# Substitutions in a nanobody directed at a Cyanobium gracile anti-anti-sigma factor

The nanobody covers a largely helical surface of the anti-anti-sigma regulatory factor (antagonist of anti-sigma factor) from Cyanobium gracile. These helices and their adjoining loops present a mixture of hydrophobic, small polar and charged side chains.

Target sequence: MIHPSGILDEVSGRALLGEVCQALSAGEERVVIACEGITFMDSNGFSALVRCLKKVREAGHRLSLQSPGPQMKMVLEMTGTDKIFEVV

Starting nanobody (VHH) sequence: QVQLVETGGGLVQPGGSLRLSCAASGFDFSSSWVGWARQVPGKGLEWVSYIFDDGTTLYQDSVKGRFTISRDNAKSTVYLQMNSLKPEDTAVYYCATPKGKGLRNPDSLSWGQGTQVTVSS

Backbone model:
Amino acid sequence: MIHPSGILDEVSGRALLGEVCQALSAGEERVVIACEGITFMDSNGFSALVRCLKKVREAGHRLSLQSPGPQMKMVLEMTGTDKIFEVV
Amino acid sequence: QVQLVETGGGLVQPGGSLRLSCAASGFDFSSSWVGWARQVPGKGLEWVSYIFDDGTTLYQDSVKGRFTISRDNAKSTVYLQMNSLKPEDTAVYYCATPKGKGLRNPDSLSWGQGTQVTVSS
Repeated sequence: MIHPSGILDEVSGRALLGEVCQALSAGEERVVIACEGITFMDSNGFSALVRCLKKVREAGHRLSLQSPGPQMKMVLEMTGTDKIFEVV
Repeated sequence: QVQLVETGGGLVQPGGSLRLSCAASGFDFSSSWVGWARQVPGKGLEWVSYIFDDGTTLYQDSVKGRFTISRDNAKSTVYLQMNSLKPEDTAVYYCATPKGKGLRNPDSLSWGQGTQVTVSS
């Protein structure tokens, strides 16, 4: 389980993608991002989250977002990606 | 001032094709994502597809395999190639992009004026 914290932006988004890729290389079939610690997701952070999803799907695996906060939920809803991302 | 102008809508028979264009100005297009959404009469807004600055794309399941989103950074334009059109695809199509990096509320997105697509016999 991956635990990003603070603002999900361009820099932390690249770090998150790196952690997702490491989990996939380790054979993780279900990658879980614990979103409780994310206080804000900006436009570049959203782009990075989509890259994570694509990477996991290309490997034939599942990505889950655990406990997204209110602002992150609002971003997913206003972009319609709440129907694409699995939230647990 | 972010500006988005949609063109390319029209009337087409089922099974036909249309190519929509979203001409963008007033922001750093090459570093931004752009999405297409549609307003079906009597229903809410429905997102259709997205393209990100690195070329990553997402599609709603109902359009996968029929619609292709692309971008041309030199022309600051996003395209939506719509093939195998169905009556259910009838809608006003809008492109949208973030006004800036912040995503604080729904007003954080800038929208075009829309282009009508009608699929009918």

Numbering is sequential along each chain and follows no antibody scheme. Initially, the binder's CDR2 lies against the target helix bearing Phe46, Val50 and Arg51, while CDR3 reaches target Phe40, Ser43 and Met78. Binder Trp33, Trp47 and Tyr50 gather around target Thr79.

Every structure and binding outcome described here comes from computation, not experiment. Each trial modifies the incumbent, the best design so far, and is compared with it.

## 1. R104P

R104P replaces a CDR3 arginine that rests against target Phe40. The variant's affinity is estimated to be far lower than the incumbent's. No reliable complex is obtained, but proline removes a backbone NH and restricts rotation, so it may distort the loop.

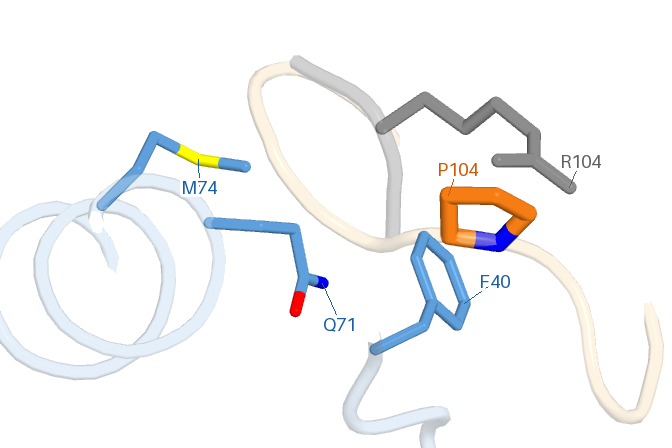
R104P superimposed on the incumbent's pose, with the old side chain gray, the new one orange, and target Phe40, Gln71 and Met74 blue. The close-ups each come from a single predicted structure, whose polar contacts are dashed; the text follows the consensus of the predictions, so the two can differ.

## 2. W33F

W33F alters a CDR1 tryptophan that hydrogen-bonds to target Ser43 and contacts Phe46 and Thr79. Predicted affinity stays about the same, and the incumbent is retained. Phenylalanine lies against target Ser43 and Phe46, while binder Trp47 shifts its hydrogen bond from the backbone of target Met78 to that of Gly80. A smaller aromatic ring seems sufficient.

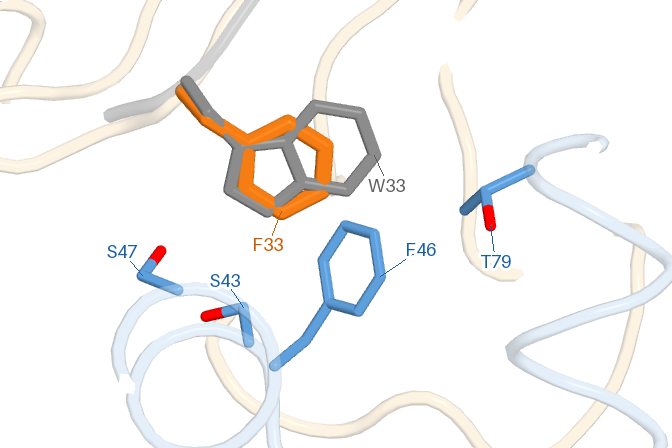
W33F beside target Ser43, Phe46, Ser47 and Thr79.

## 3. D54Q

D54Q neutralizes a CDR2 aspartate that lies against target Arg51 and forms a salt bridge with it. With D54Q, the modelled binder appears to bind more tightly, and this variant becomes the incumbent.

Glutamine still contacts Arg51, but the salt bridges from binder positions 53 and 54 both disappear, as do contacts from binder Trp33 to target Ser43 and Thr79. These losses do not explain the gain. Relief of repulsion between adjacent binder aspartates is one possibility.

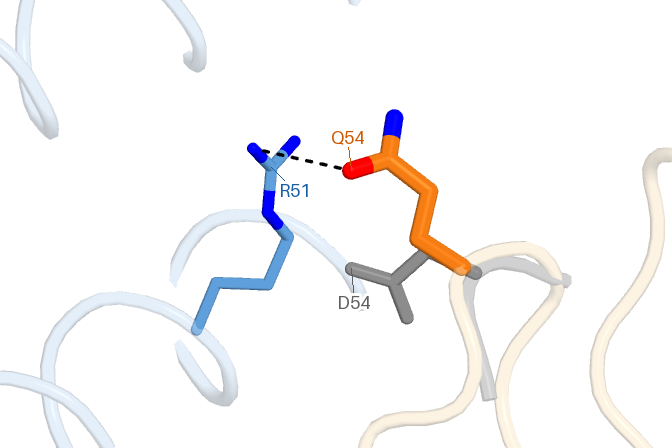
D54Q beside target Arg51.

## 4. G102A

G102A adds a methyl group to a CDR3 glycine that only grazes target Phe40. The computed verdict is essentially unchanged binding, so glycine stays. Alanine is equally peripheral, which probably accounts for the indifference, although binder Trp47 again moves its hydrogen bond to target Gly80.

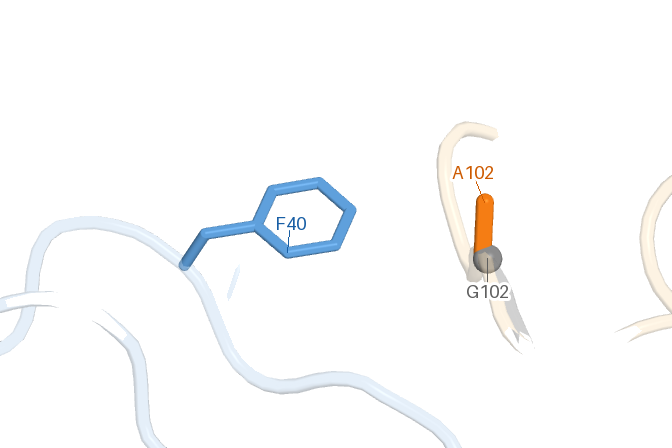
G102A near target Phe40.

## 5. K101R

K101R exchanges basic residues in CDR3, where the lysine backbone hydrogen-bonds to the backbone of target Ser43. Affinity is estimated to be close to that of the incumbent, which is kept. Arginine preserves the bond, as expected of an interaction that involves neither side chain.

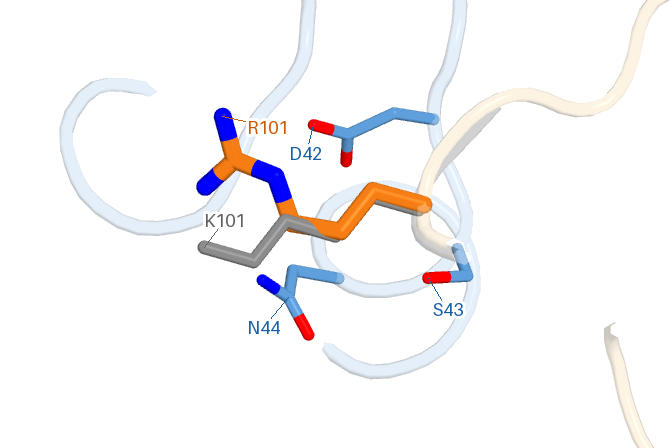
K101R with target Asp42, Ser43 and Asn44.

## 6. N105F/P106W

N105F/P106W puts aromatic residues at two CDR3 positions that make only glancing contact with target Met74 and Met78. Predicted affinity goes down sharply, and the pair is discarded. The binder cannot be placed with confidence. Crowding or loss of the proline's rigidity could be responsible, and the two substitutions cannot be judged separately.

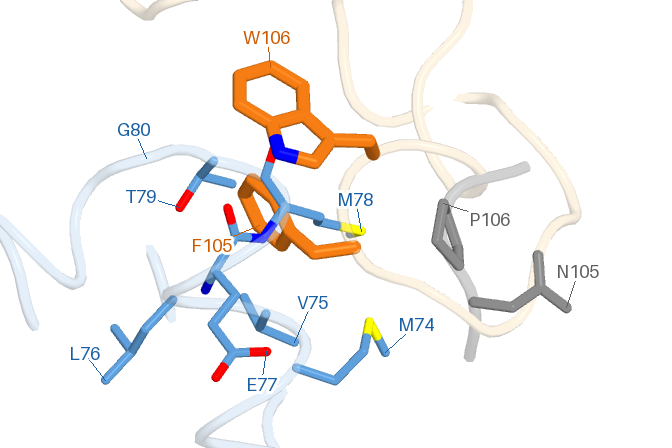
N105F/P106W overlaid on the incumbent's pose, beside target residues Met74 through Gly80.

## 7. Y50F/R104L

Y50F/R104L changes a CDR2 tyrosine, which contacts target Thr79 and hydrogen-bonds to its backbone, together with the CDR3 arginine on target Phe40. With both substitutions, the binder is predicted to bind far less tightly, and neither is kept. No dependable pose emerges. Phenylalanine lacks the hydrogen-bonding hydroxyl, but removing the arginine may matter as much.

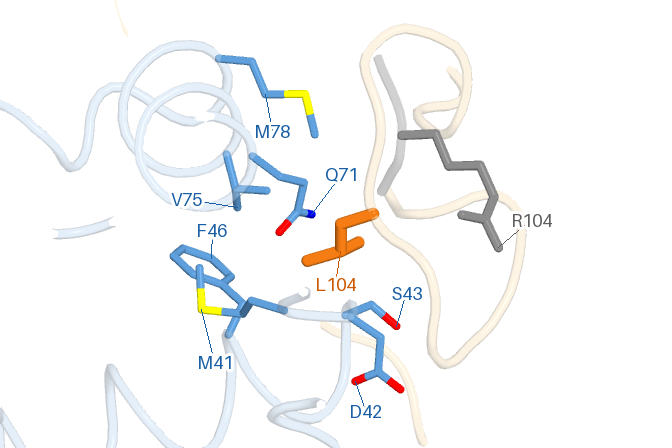
R104L overlaid on the incumbent's pose, with target residues including Asp42, Ser43, Gln71 and Met78.

## 8. L103F

L103F enlarges a CDR3 leucine that nestles among target Asp42, Ser43, Val75 and Met78, with its backbone hydrogen-bonded to Gln71. The computed verdict is reduced binding, so leucine remains. Phenylalanine keeps these contacts and adds target Phe46, so the contacts alone do not explain the decline. The rigid ring may fit this space with some strain.

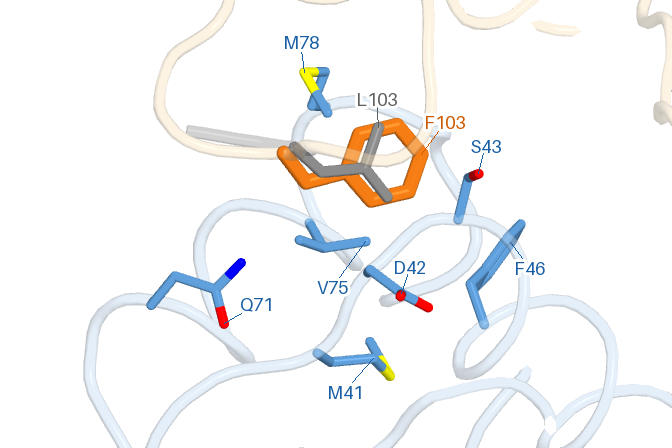
L103F among target Asp42, Ser43, Phe46, Gln71, Val75 and Met78.

## 9. L103Y

L103Y replaces the same leucine, beside target Val75 and Met78, with tyrosine. The variant's affinity is estimated to be far below the incumbent's, and its binding geometry is unresolved. Tyrosine plausibly compounds the bulk of phenylalanine with a hydroxyl that is costly to bury.

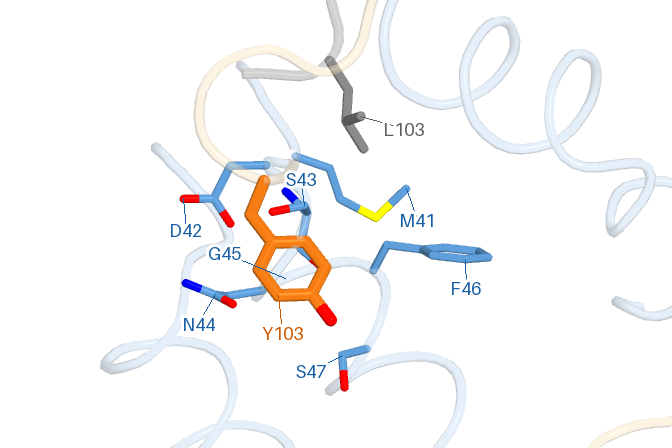
L103Y overlaid on the incumbent's pose, beside target residues Met41 through Ser47.

## 10. T56D

T56D introduces a negative charge at a CDR2 threonine that touches target Lys54. Predicted affinity goes up, and the incumbent becomes D54Q/T56D. Aspartate retains that contact, also lies against target Arg51, and forms a salt bridge with the arginine. Charge complementarity with this basic patch is the likely benefit.

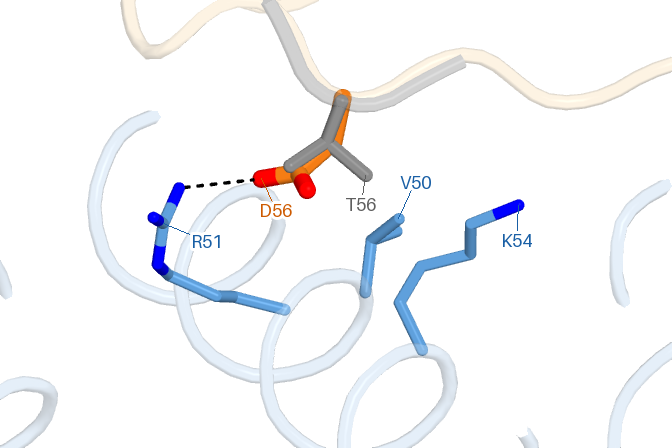
T56D with target Val50, Arg51 and Lys54.

## 11. F52Y

F52Y adds a hydroxyl to the CDR2 ring seated on target Phe46, Ser47 and Val50. With F52Y, the modelled binder appears to bind much less tightly, and phenylalanine is retained. Tyrosine touches the same residues, but binder Asp56 loses its packing against target Arg51 and Lys54. Accommodating the hydroxyl may displace the neighbouring part of CDR2.

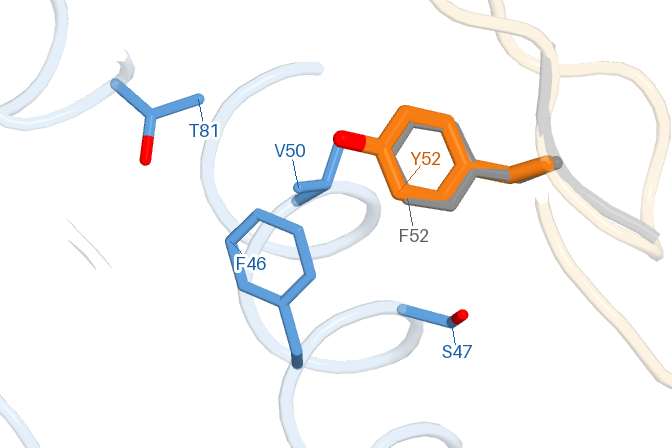
F52Y with target Phe46, Ser47, Val50 and Thr81.

## 12. L58G

L58G removes a CDR2 side chain that contacts target Val50 and Ile84. The computed verdict is greatly reduced binding, and the incumbent stands. No credible complex is found. Glycine probably leaves a gap over these hydrophobic residues and may also loosen the binder's backbone.

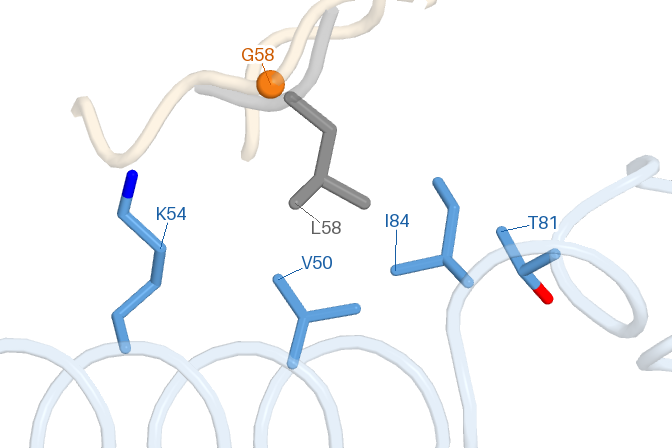
L58G overlaid on the incumbent's pose, with target Val50, Lys54, Thr81 and Ile84.

## 13. Y50R

Y50R replaces the binder tyrosine that rests on target Thr79 and bonds to its backbone. Affinity is estimated to be lower than that of the incumbent, which is kept. Arginine maintains the hydrogen bond but loses the packing. A long, charged donor may suit this site less well than a neutral ring.

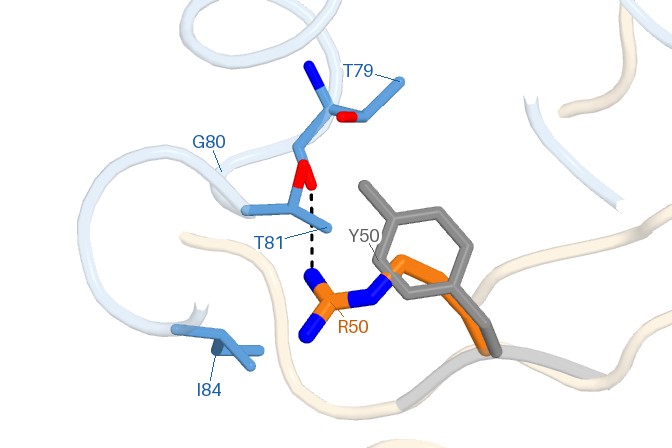
Y50R with target Thr79, Gly80, Thr81 and Ile84.

## 14. D56Y

D56Y replaces the binder aspartate that pairs with target Arg51 and touches Lys54. Predicted affinity goes down, so aspartate stays. Tyrosine lies against Arg51 without the salt bridge or the Lys54 contact, and binder Gln54 also loses its packing on Arg51. Added bulk seems a poor exchange for charge here.

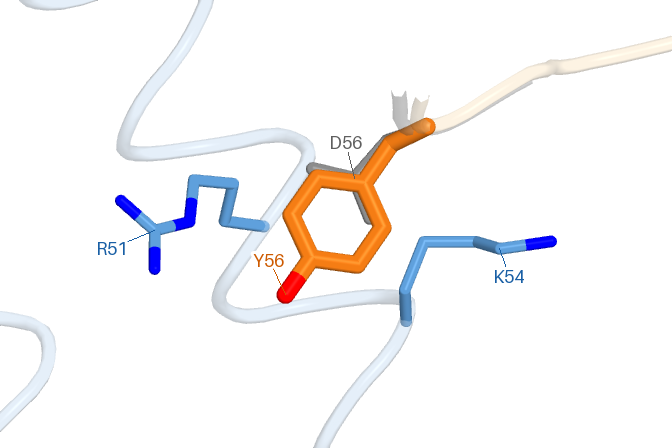
D56Y beside target Arg51 and Lys54.

## 15. W33F/Y50H

W33F/Y50H shrinks two binder rings. In the incumbent, Trp33 contacts target Phe46 and hydrogen-bonds to the Ser43 backbone, while Tyr50 both touches and bonds to target Thr79. With the pair, the binder is predicted to bind far more tightly, and both substitutions join the incumbent.

Binder His50 keeps the hydrogen bond to the Thr79 backbone, while Phe33 now packs against target Ser43, Phe46 and Thr79. The smaller rings may fit together better around Thr79. W33F alone is neutral in an earlier background and Y50H is not tested alone, so neither can take sole credit.

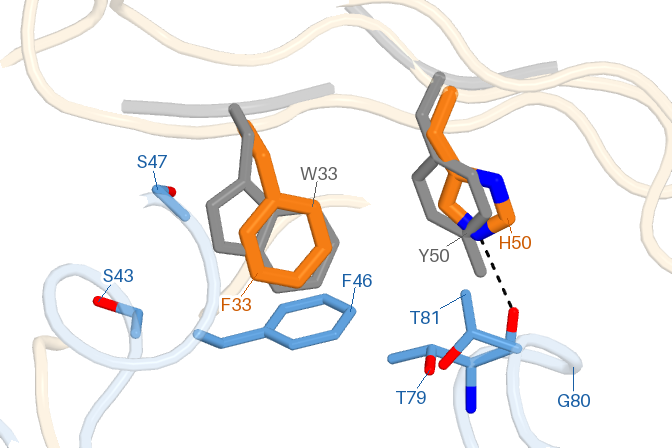
W33F/Y50H with target Ser43, Phe46, Ser47, Thr79, Gly80 and Thr81.

## 16. D56T

D56T restores the binder's original threonine in place of the aspartate that engages target Arg51 and Lys54. The computed verdict is greatly reduced binding, and the reversion is dropped. No trustworthy pose results. Loss of the salt bridge probably contributes, but does not fully explain so large a decline, since earlier designs form a modelled complex with threonine here.

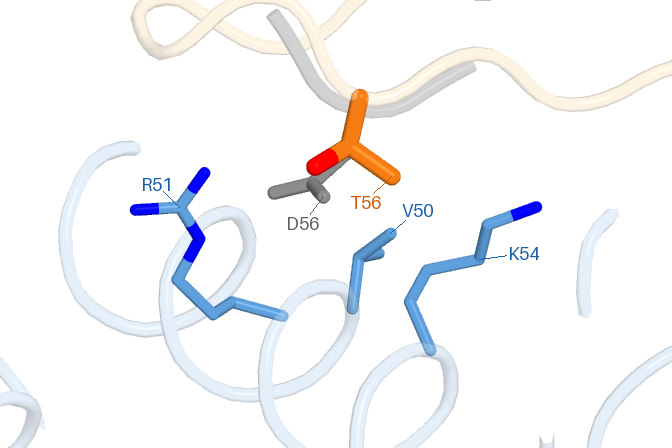
D56T overlaid on the incumbent's pose, with target Val50, Arg51 and Lys54.

## 17. H50F/L103V

H50F/L103V replaces the binder histidine bonded to target Thr79 and shortens the leucine lying among target Asp42, Ser43, Val75 and Met78. Affinity is estimated to be far lower than the incumbent's, and the binder's placement is uncertain. Phenylalanine cannot supply the side-chain hydrogen bond and valine may underfill its site, but neither effect is isolated.

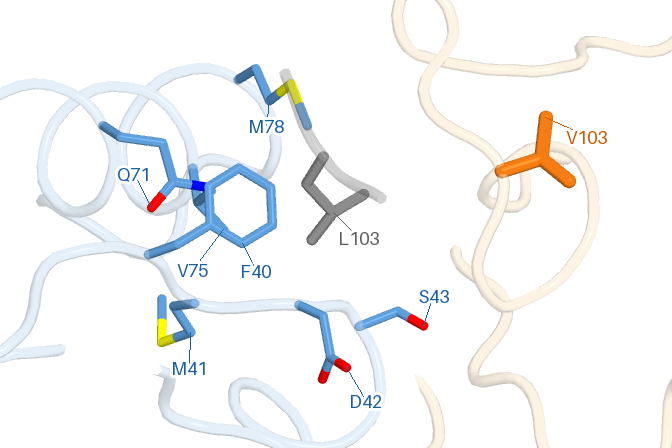
L103V overlaid on the incumbent's pose, with target residues including Asp42, Ser43, Val75 and Met78.

## 18. H50R

H50R substitutes arginine for the binder histidine that bonds to the backbone of target Thr79. Predicted affinity falls steeply, and histidine is retained. There is no reliable structure to inspect, but the result agrees with Y50R in suggesting that arginine's length or charge is poorly accommodated.

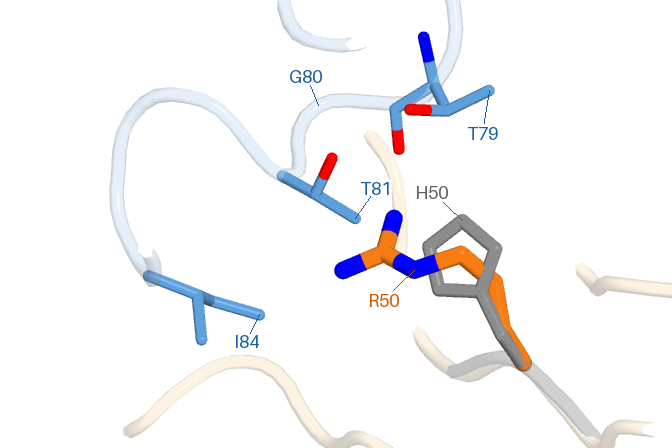
H50R overlaid on the incumbent's pose, with target Thr79, Gly80, Thr81 and Ile84.

## The resulting design and the target's preferences

The best design overall is W33F/Y50H/D54Q/T56D. It is predicted to bind far better than the starting nanobody, and its interface is modelled with confidence.

Final sequence: QVQLVETGGGLVQPGGSLRLSCAASGFDFSSSFVGWARQVPGKGLEWVSHIFDQGDTLYQDSVKGRFTISRDNAKSTVYLQMNSLKPEDTAVYYCATPKGKGLRNPDSLSWGQGTQVTVSS

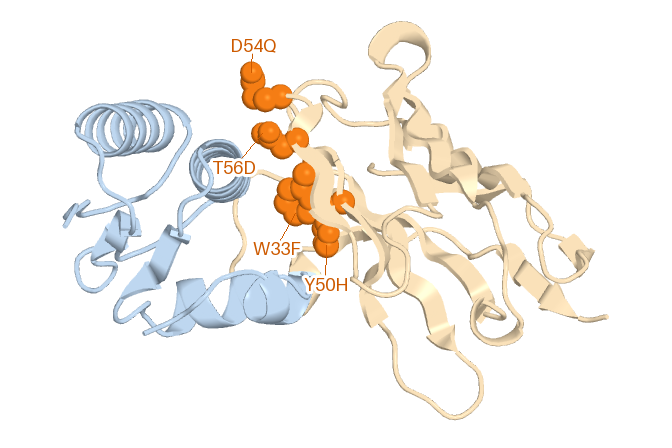
The final complex, with the target pale blue, the binder pale orange, and side chains that differ from the start as orange spheres.

The predictions favor closely fitted hydrophobic side chains over much of this surface. Binder Phe33 and Phe52 share target Phe46, binder Leu58 covers target Val50 and Ile84, and binder Leu103 meets target Val75 and Met78. Binder Trp47 and Leu109 add contacts with Met78, and binder Arg104 rests on target Phe40.

Among polar residues, the predictions favor a compact hydrogen-bond donor at binder position 50 for the target's Thr79 backbone, with histidine alongside Phe33 the best combination tried. Near target Arg51 and Lys54, the placement of charge appears to matter: aspartate is preferred at binder position 56, but neutral glutamine at 54, where it hydrogen-bonds to Arg51 in the final model.

Conservative changes at binder positions 101 and 102 appear tolerated. The predictions disfavor arginine at 50, tyrosine at 52, loss of the acid at 56, glycine at 58, aromatic rings at 103, proline at 104, and paired bulky residues at 105 and 106.